# Redesigning a nanobody against an Enterococcus faecium response regulator

Target, a response regulator transcription factor: MSGLRSGAEDYITKPFDLEELLARVEVVLRRNGKSSSNKLLKWKYIEINEKTRAVTARNQAVSLTPKEYELLLYLIRNKAIILPREKIYQKIWGREEEPNSRTLDLHIQRIRNKLQLGQDLRTIYGVCYLLEG

Starting binder, a nanobody: QVQLQESGGGLVQPGGSLRLSCAASGSILSFAGMGWYRQTPGNQRELVATIYITGYLLYADSLKGRFTISRENAENTVYLQMNSLKPEDTAIYYCKYMEAISEEGYTPYWGQGTQVTVSS

The two are predicted to dock like this:
Amino acid sequence: MSGLRSGAEDYITKPFDLEELLARVEVVLRRNGKSSSNKLLKWKYIEINEKTRAVTARNQAVSLTPKEYELLLYLIRNKAIILPREKIYQKIWGREEEPNSRTLDLHIQRIRNKLQLGQDLRTIYGVCYLLEG
Amino acid sequence: QVQLQESGGGLVQPGGSLRLSCAASGSILSFAGMGWYRQTPGNQRELVATIYITGYLLYADSLKGRFTISRENAENTVYLQMNSLKPEDTAIYYCKYMEAISEEGYTPYWGQGTQVTVSS
């Protein structure tokens, strides 16, 4: 799983840049080695069919609202990357979060419970979030 | 509790610069983040820039490159250096302090705002 070294000699010196680069390489390798479908995404015990928007956790179907689905997909695509709340909110709702809004907090709580994410979805004082890799 | 004192606003010509400051006092040991928002009449407050306890710096996409946020740890103060100012930057600029209250949450504190006016 080290496609970066087959043709590249440049490497990123900052720790978070390296983790992002490695995460992108891992996604590409998993897609090429496991499925001919561009729409199947797997993370630990979660599988997402992006074409049908079907989600399973630990082999059980999970029903998500459209925003819960988009939030989950965004977190999985950015696994192992610390994301600030304002960036997540703008990505999912397409606008800036209103002052003192609780909307993101509620959606994080709902997906954590529905998918039984536990410690895999870390909350950093409610200002940043991290899905473990 | 946290008290915020903003300063550095004022009137400036297009292309000019201003440096806003926001000093936090009170329960400084519970820092989770600190930053700047701005508001024009009839609109919601919008993000300008934030420094998080994680070390992450977030800027509004349209303002990156012209504005720089920095933090003075010893004084618990954040600064917003605003360069190449345009009339569209005219707004009330509010400081926001995010106080950690648990591993899962924070309490926001807002300053009273400082007016920035960019006019020819």
């Amino acid at each position: 799983m080290s496609g970066l070294r087959s043709g590249a000699e440049d490497y990123i010196t900052k720790p978070f840049d390296l983790e992002e680069l490695l995460a992108r390489v891992e996604v590409v390798l998993r897609r090429n080695g496991k499925s001919s479908s561009n729409k199947l995404l797997k993370w630990k015990y979660i599988e997402i069919n992006e074409k049908t928007r079907a989600v399973t956790a630990r082999n059980q179907a999970v029903s998500l609202t459209p925003k819960e689905y988009e939030l989950l997909l965004y977190l999985i695509r950015n696994k192992a990357i610390i994301l600030p709340r304002e960036k997540i909110y703008q990505k999912i709702w397409g606008r800036e979060e209103e002052p003192n809004s609780r909307t993101l907090d509620l959606h994080i709580q709902r997906i954590r419970n529905k998918l039984q994410l536990g410690q895999d979805l870390r909350t950093i004082y409610g200002v940043c979030y991290l899905l473990e890799g | 509790q946290v008290q915020l004192q903003e300063s550095g606003g004022g009137l400036v010509q297009p292309g000019g610069s201003l440096r806003l400051s926001c000093a936090a006092s009170g329960s400084i040991l519970s820092f989770a983040g600190m930053g700047w928002y701005r508001q024009t009449p009839g609109n919601q407050r919008e993000l300008v820039a934030t420094i998080y306890i994680t070390g992450y710096l977030l800027y509004a996409d349209s303002l990156k490159g012209r504005f720089t946020i920095s933090r003075e740890n010893a004084e618990n103060t954040v600064y917003l250096q605003m360069n190449s100012l345009k009339p569209e930057d005219t707004a009330i600029y509010y400081c926001k302090y995010m106080e950690a209250i648990s591993e899962e949450g924070y309490t926001p504190y807002w300053g009273q705002g400082t007016q920035v006016t960019v006019s020819s």

The target site combines helix residues Arg85, Glu86, Lys87 and Arg112 with a strand-and-loop stretch from Thr123 to Cys128 and an acidic loop around Glu98. The nanobody meets it with all three CDR loops and part of its framework. Numbering is sequential along each chain, and every replacement is in the binder. All structures, and all gains, losses and ties, are computed rather than measured.

## 1. What does Ala100Met/Gly105Ser do?

Result: The modelled interface improves, and this candidate becomes the running best. In CDR3, Met100 lies against target Tyr125 as alanine did, perhaps covering the ring better, while Ser105 only grazes target Gly126. Binder Thr50 gains a hydrogen bond to target Glu86, though binder Ala32 and Thr54 lose some packing. Neither replacement can be credited alone.

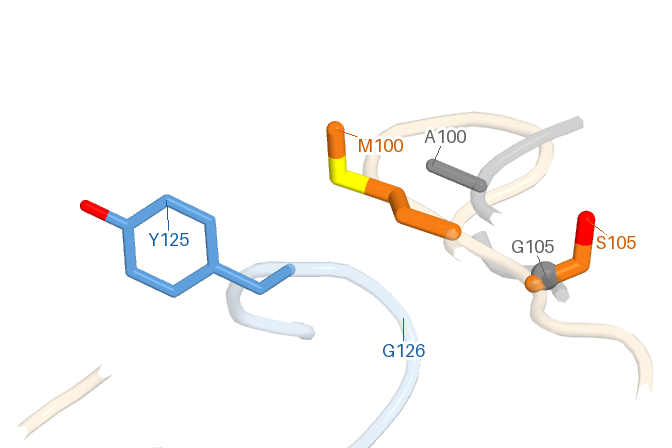
Ala100Met/Gly105Ser beside target Tyr125 and Gly126, with old side chains gray, new ones orange and target residues blue. In every panel, a dashed line is a polar contact in that particular model; the text follows the consensus of the predictions, so the two can differ.

## 2. How does Glu103Asp/Ser105Ala fare?

Result: Predicted affinity decreases. Both CDR3 positions keep their contacts with target Gly126, including the backbone hydrogen bond from 103. The cost may be indirect, since binder Tyr52 loses its hold on target Cys128 and the backbone of Glu86.

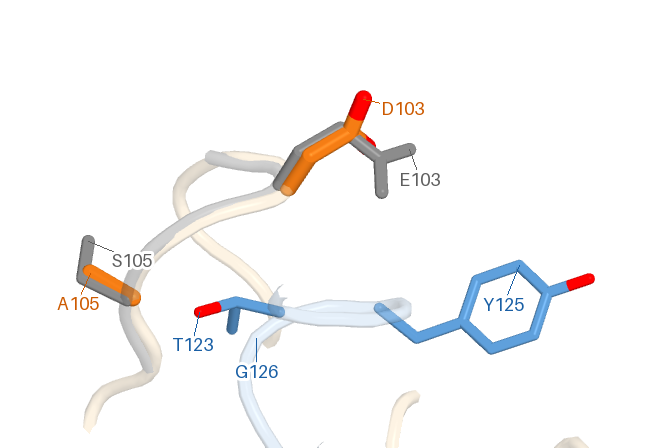
Glu103Asp/Ser105Ala near target Thr123, Tyr125 and Gly126, with the old binder laid onto the new pose.

## 3. What happens with Leu58Arg/Glu104Asp?

Result: The modelled interface deteriorates sharply, leaving no reliable pose. In the running best, CDR2 Leu58 rests against target Glu86 and Lys87, and CDR3 Glu104 forms a salt bridge with target Arg112. Arginine might be repelled by the lysine, and the shorter aspartate might reach its partner poorly.

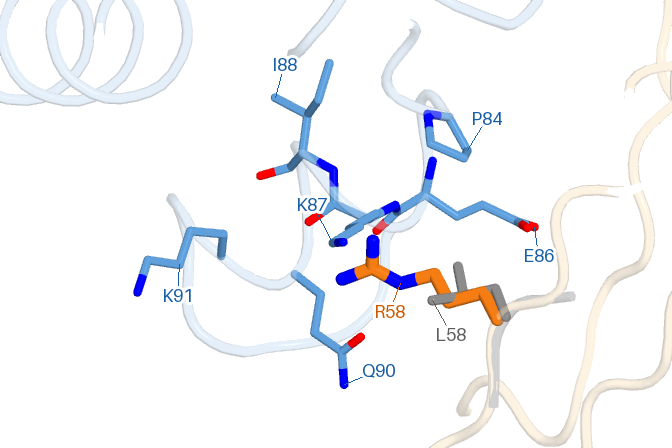
Leu58Arg laid onto the earlier pose, near target Pro84, Glu86 and Lys87.

## 4. How does Ala32Leu/Tyr106Trp compare?

Result: It is far inferior by the score, and its placement is uncertain. CDR1 Ala32 and CDR3 Tyr106 both contact target Val127 in the running best. Enlarging either or both may crowd that spot.

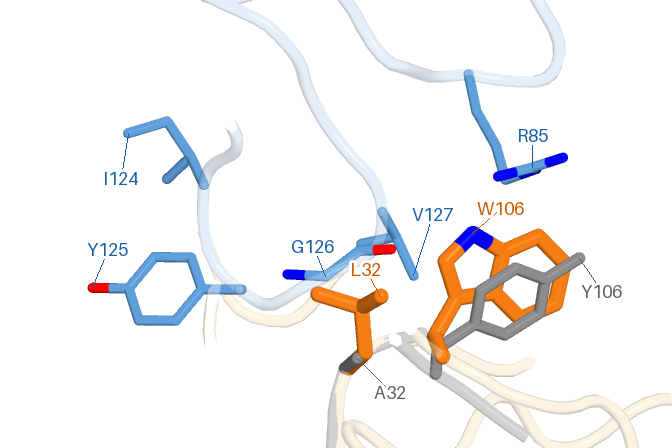
Ala32Leu/Tyr106Trp laid onto the earlier pose, around target Arg85, Tyr125 and Val127.

## 5. What follows from Leu29Ser/Tyr106Trp?

Result: Predicted affinity increases, and both replacements enter the running best. Trp106 gives up tyrosine's hydrogen bond to target Arg85, but its broader ring spans target Arg85, Gly126 and Val127, and its backbone bonds to target Arg102. CDR1 position 29 has no lasting contact before or after, so tryptophan is the likelier contributor. This also casts suspicion on Leu32 in candidate 4.

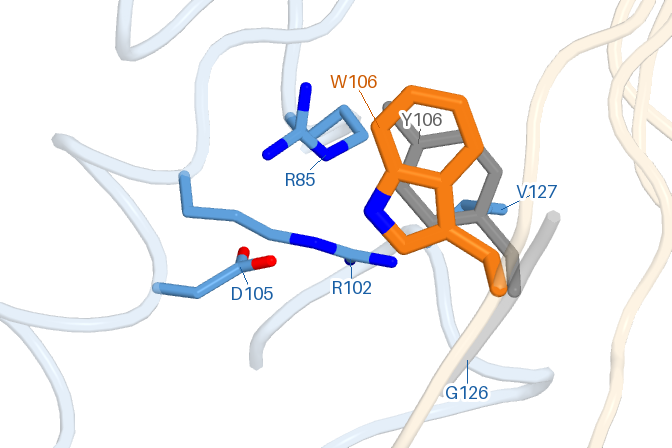
Tyr106Trp among target Arg85, Arg102, Gly126 and Val127.

## 6. What is the effect of Glu103Pro/Glu104Thr?

Result: Predicted affinity is essentially unchanged, and the running best stays. Pro103 keeps the backbone hydrogen bond to target Gly126, which needs no glutamate side chain. Thr104 rests on target Thr123, giving up a hydrogen bond to it and the salt bridge to target Arg112. That bridge appears dispensable, at least in this pairing.

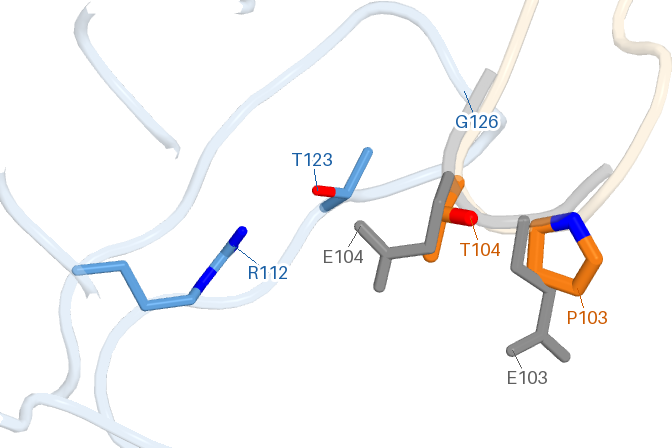
Glu103Pro/Glu104Thr beside target Arg112, Thr123 and Gly126.

## 7. What does Thr54Ile/Glu103Pro do?

Result: The modelled interface deteriorates. CDR2 Ile54 retains target Tyr125 and also reaches target Ile82 and Cys128, while Pro103 keeps its backbone bond. Since proline was tolerated in candidate 6, isoleucine is the likelier cause, but the contacts do not explain the loss.

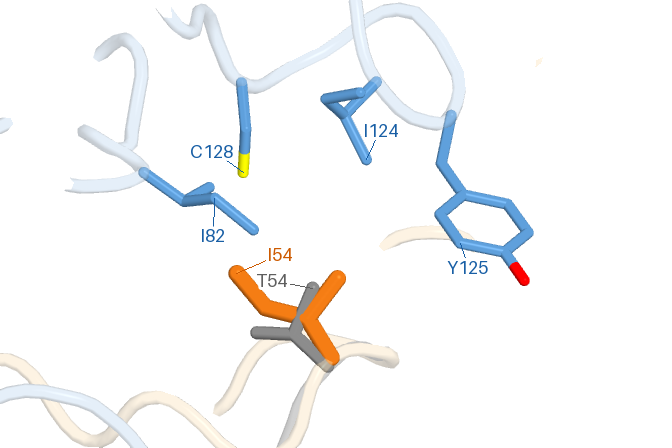
Thr54Ile near target Ile82, Tyr125 and Cys128, with the old binder laid onto the new pose.

## 8. How does Met98Tyr/Thr107Asp fare?

Result: This candidate is inferior by the score. In CDR3, Tyr98 keeps methionine's contact with target Val127 and adds a hydrogen bond to target Glu86, while Asp107 turns a faint touch on target Arg102 into a salt bridge. However, binder Thr50 loses its bond to Glu86 and binder Tyr37 its packing there. The new tyrosine may be displacing better partners.

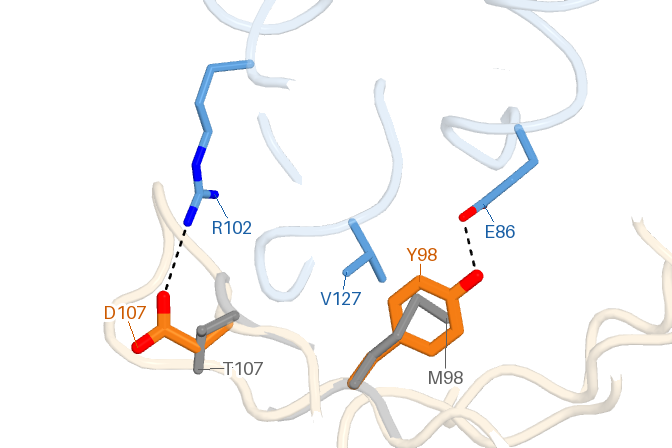
Met98Tyr/Thr107Asp with target Glu86, Arg102 and Val127, the old binder laid onto the new pose.

## 9. What happens with Tyr52Ile/Ser102Leu?

Result: Predicted affinity decreases steeply, and the pose shifts. CDR2 Tyr52 contacts target Pro84, Glu86, Val127 and Cys128, and hydrogen-bonds to Glu86. Isoleucine, with neither ring nor hydroxyl, retains only Pro84, and binder Tyr37 and Thr50 also lose their bonds to Glu86. CDR3 position 102 loses just a glancing contact with target Gly126, so position 52 probably matters more.

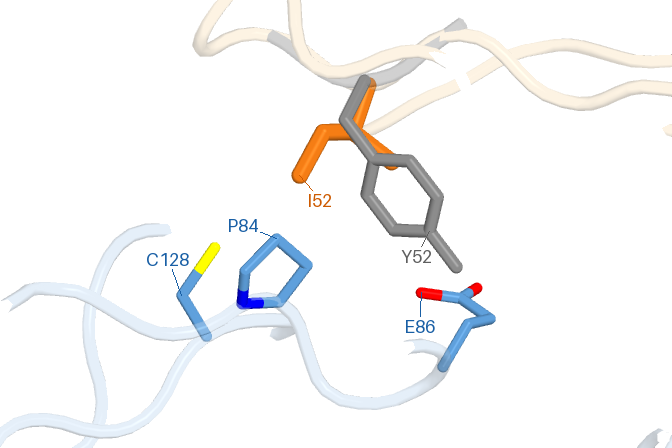
Tyr52Ile near target Pro84, Glu86 and Cys128, with the old binder laid onto the new pose.

## 10. How does Tyr56Ile/Glu104Thr compare?

Result: It is inferior by the score. CDR2 Ile56 keeps target Pro84 and gains target Ile82, but loses tyrosine's packing and hydrogen bond with target Lys87. Thr104 again drops its salt bridge, and binder Thr50 releases target Glu86. Threonine was tolerated in candidate 6, which points toward the missing tyrosine.

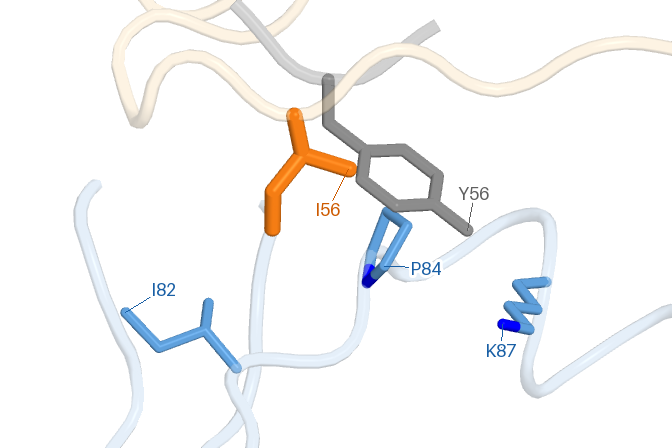
Tyr56Ile beside target Ile82, Pro84 and Lys87.

## 11. What follows from Tyr52Glu/Trp106Gln?

Result: The modelled interface deteriorates severely, with no dependable pose. Both aromatic rings that contact target Val127 are gone. Glu52 would also bring a negative charge close to target Glu86, plausibly compounding the loss.

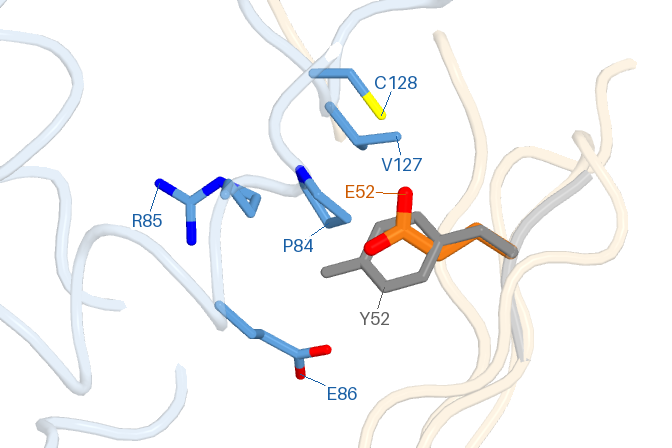
Tyr52Glu laid onto the earlier pose, near target Pro84, Glu86, Val127 and Cys128.

## 12. What is the effect of Tyr52Ile/Tyr56Lys?

Result: Predicted affinity decreases greatly, and the binder cannot be placed with confidence. The pair removes both tyrosines that cover target Pro84, along with their hydrogen bonds to target Glu86 and Lys87. Lys56 may also be repelled by Lys87.

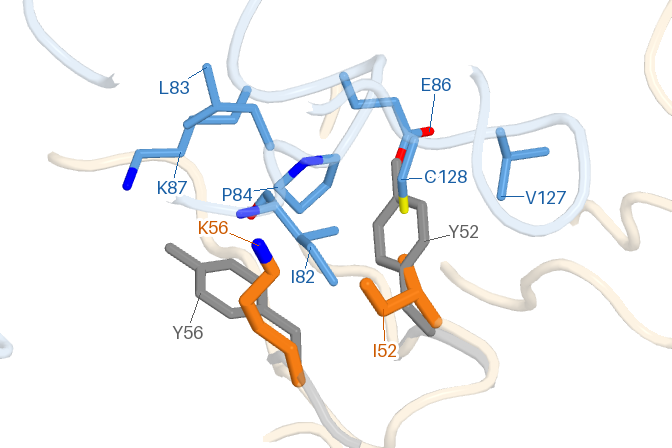
Tyr52Ile/Tyr56Lys laid onto the earlier pose, around target Pro84, Glu86 and Lys87.

## 13. What does Thr50Ala/Tyr59His do?

Result: The modelled interface deteriorates. In CDR2, Ala50 lacks the hydroxyl that bonded to target Glu86, and binder Tyr37 loses that partner too. His59 gives up only a marginal contact with target Gln90, so the weakened Glu86 network is the more plausible cause.

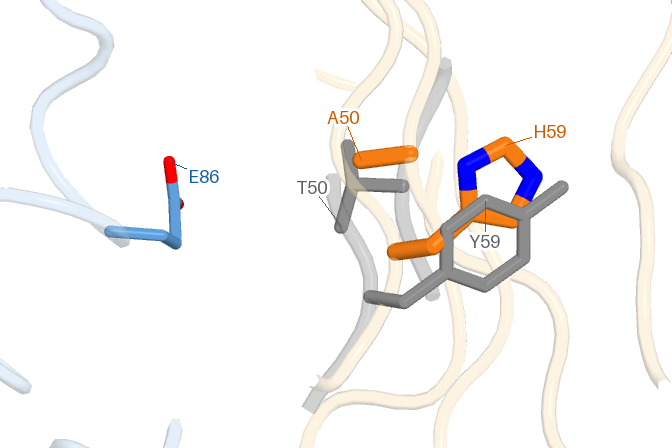
Thr50Ala/Tyr59His shown with target Glu86.

## 14. How does Tyr52His/Leu58Ile fare?

Result: It is markedly inferior by the score. His52 still contacts target Pro84 and Val127 and bonds to target Glu86, but loses Cys128 and the bond to the Glu86 backbone. Ile58 trades target Lys87 for Pro84, and binder Tyr37 and Thr50 lose their Glu86 bonds. A smaller polar ring seems an incomplete substitute for tyrosine, although Ile58 may share the blame.

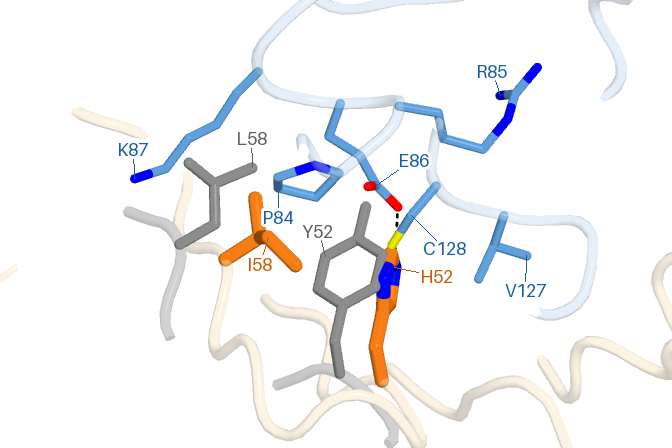
Tyr52His/Leu58Ile among target Pro84, Glu86, Lys87, Val127 and Cys128.

## 15. What happens with Ala32Ser/Met98Ala?

Result: Predicted affinity decreases sharply, and no convincing pose emerges. Both original residues rest on target Val127. Making one polar and shortening the other probably leaves this hydrophobic side chain poorly covered.

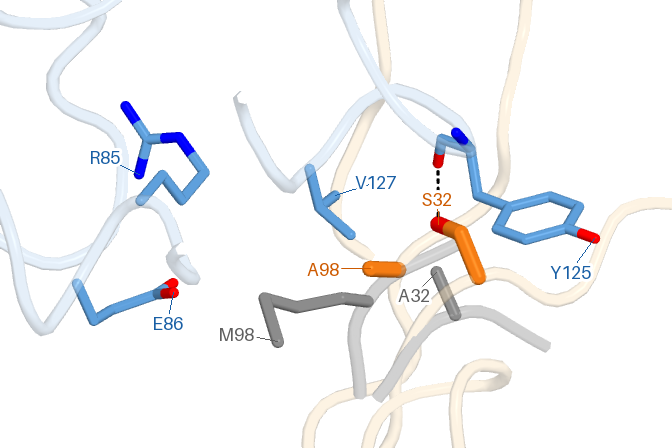
Ala32Ser/Met98Ala near target Glu86, Tyr125 and Val127.

## 16. How does Ile53Glu/Glu104Gln compare?

Result: The modelled interface deteriorates greatly, without a trustworthy pose. Glu53 puts a charge where CDR2 isoleucine lay against target Tyr125, and neutral Gln104 cannot form the salt bridge to target Arg112. Candidate 6 managed without that bridge, making position 53 the stronger suspect.

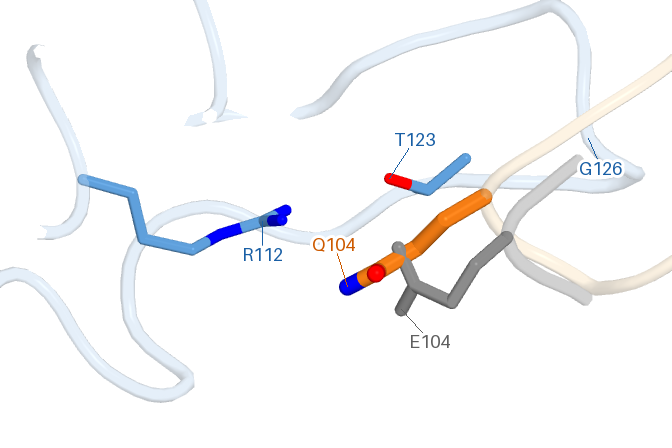
Glu104Gln laid onto the earlier pose, beside target Arg112, Thr123 and Gly126.

## The best design and what the target wants

Candidate 5, carrying Leu29Ser/Ala100Met/Gly105Ser/Tyr106Trp, is the overall best. It is far superior to the start by the score, and its predicted interface is confident.

Final sequence: QVQLQESGGGLVQPGGSLRLSCAASGSISSFAGMGWYRQTPGNQRELVATIYITGYLLYADSLKGRFTISRENAENTVYLQMNSLKPEDTAIYYCKYMEMISEESWTPYWGQGTQVTVSS

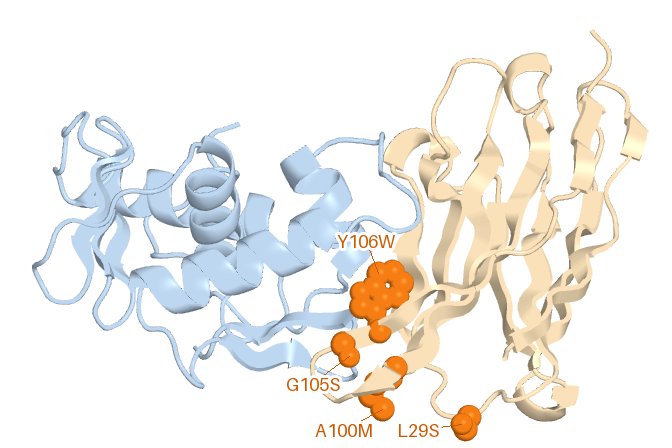
The final complex, with the target pale blue, the binder pale orange and side chains that differ from the start as orange spheres.

Because replacements came in pairs, preferences at single positions are inferences. The predictions favor surrounding target Glu86 with hydroxyl donors from binder Tyr37, Thr50 and Tyr52, plus the positive charge of binder Lys96. Tyr52 looks central, as every candidate replacing it fares far worse. Binder Tyr56 and Leu58 complete the cover over target Pro84 and Lys87.

Around target Val127, the models favor a small Ala32, a flexible hydrophobic Met98 and a broad aromatic Trp106 on the binder. Target Tyr125 suits the binder's nonpolar Ile53 and Met100. Binder positions 103 and 104 appear more forgiving, accepting proline and threonine together.

The predictions argue against extra bulk at binder position 32, negative charge at 52 or 53, positive charge at 56 or 58, and new contacts that come at the expense of the network around target Glu86.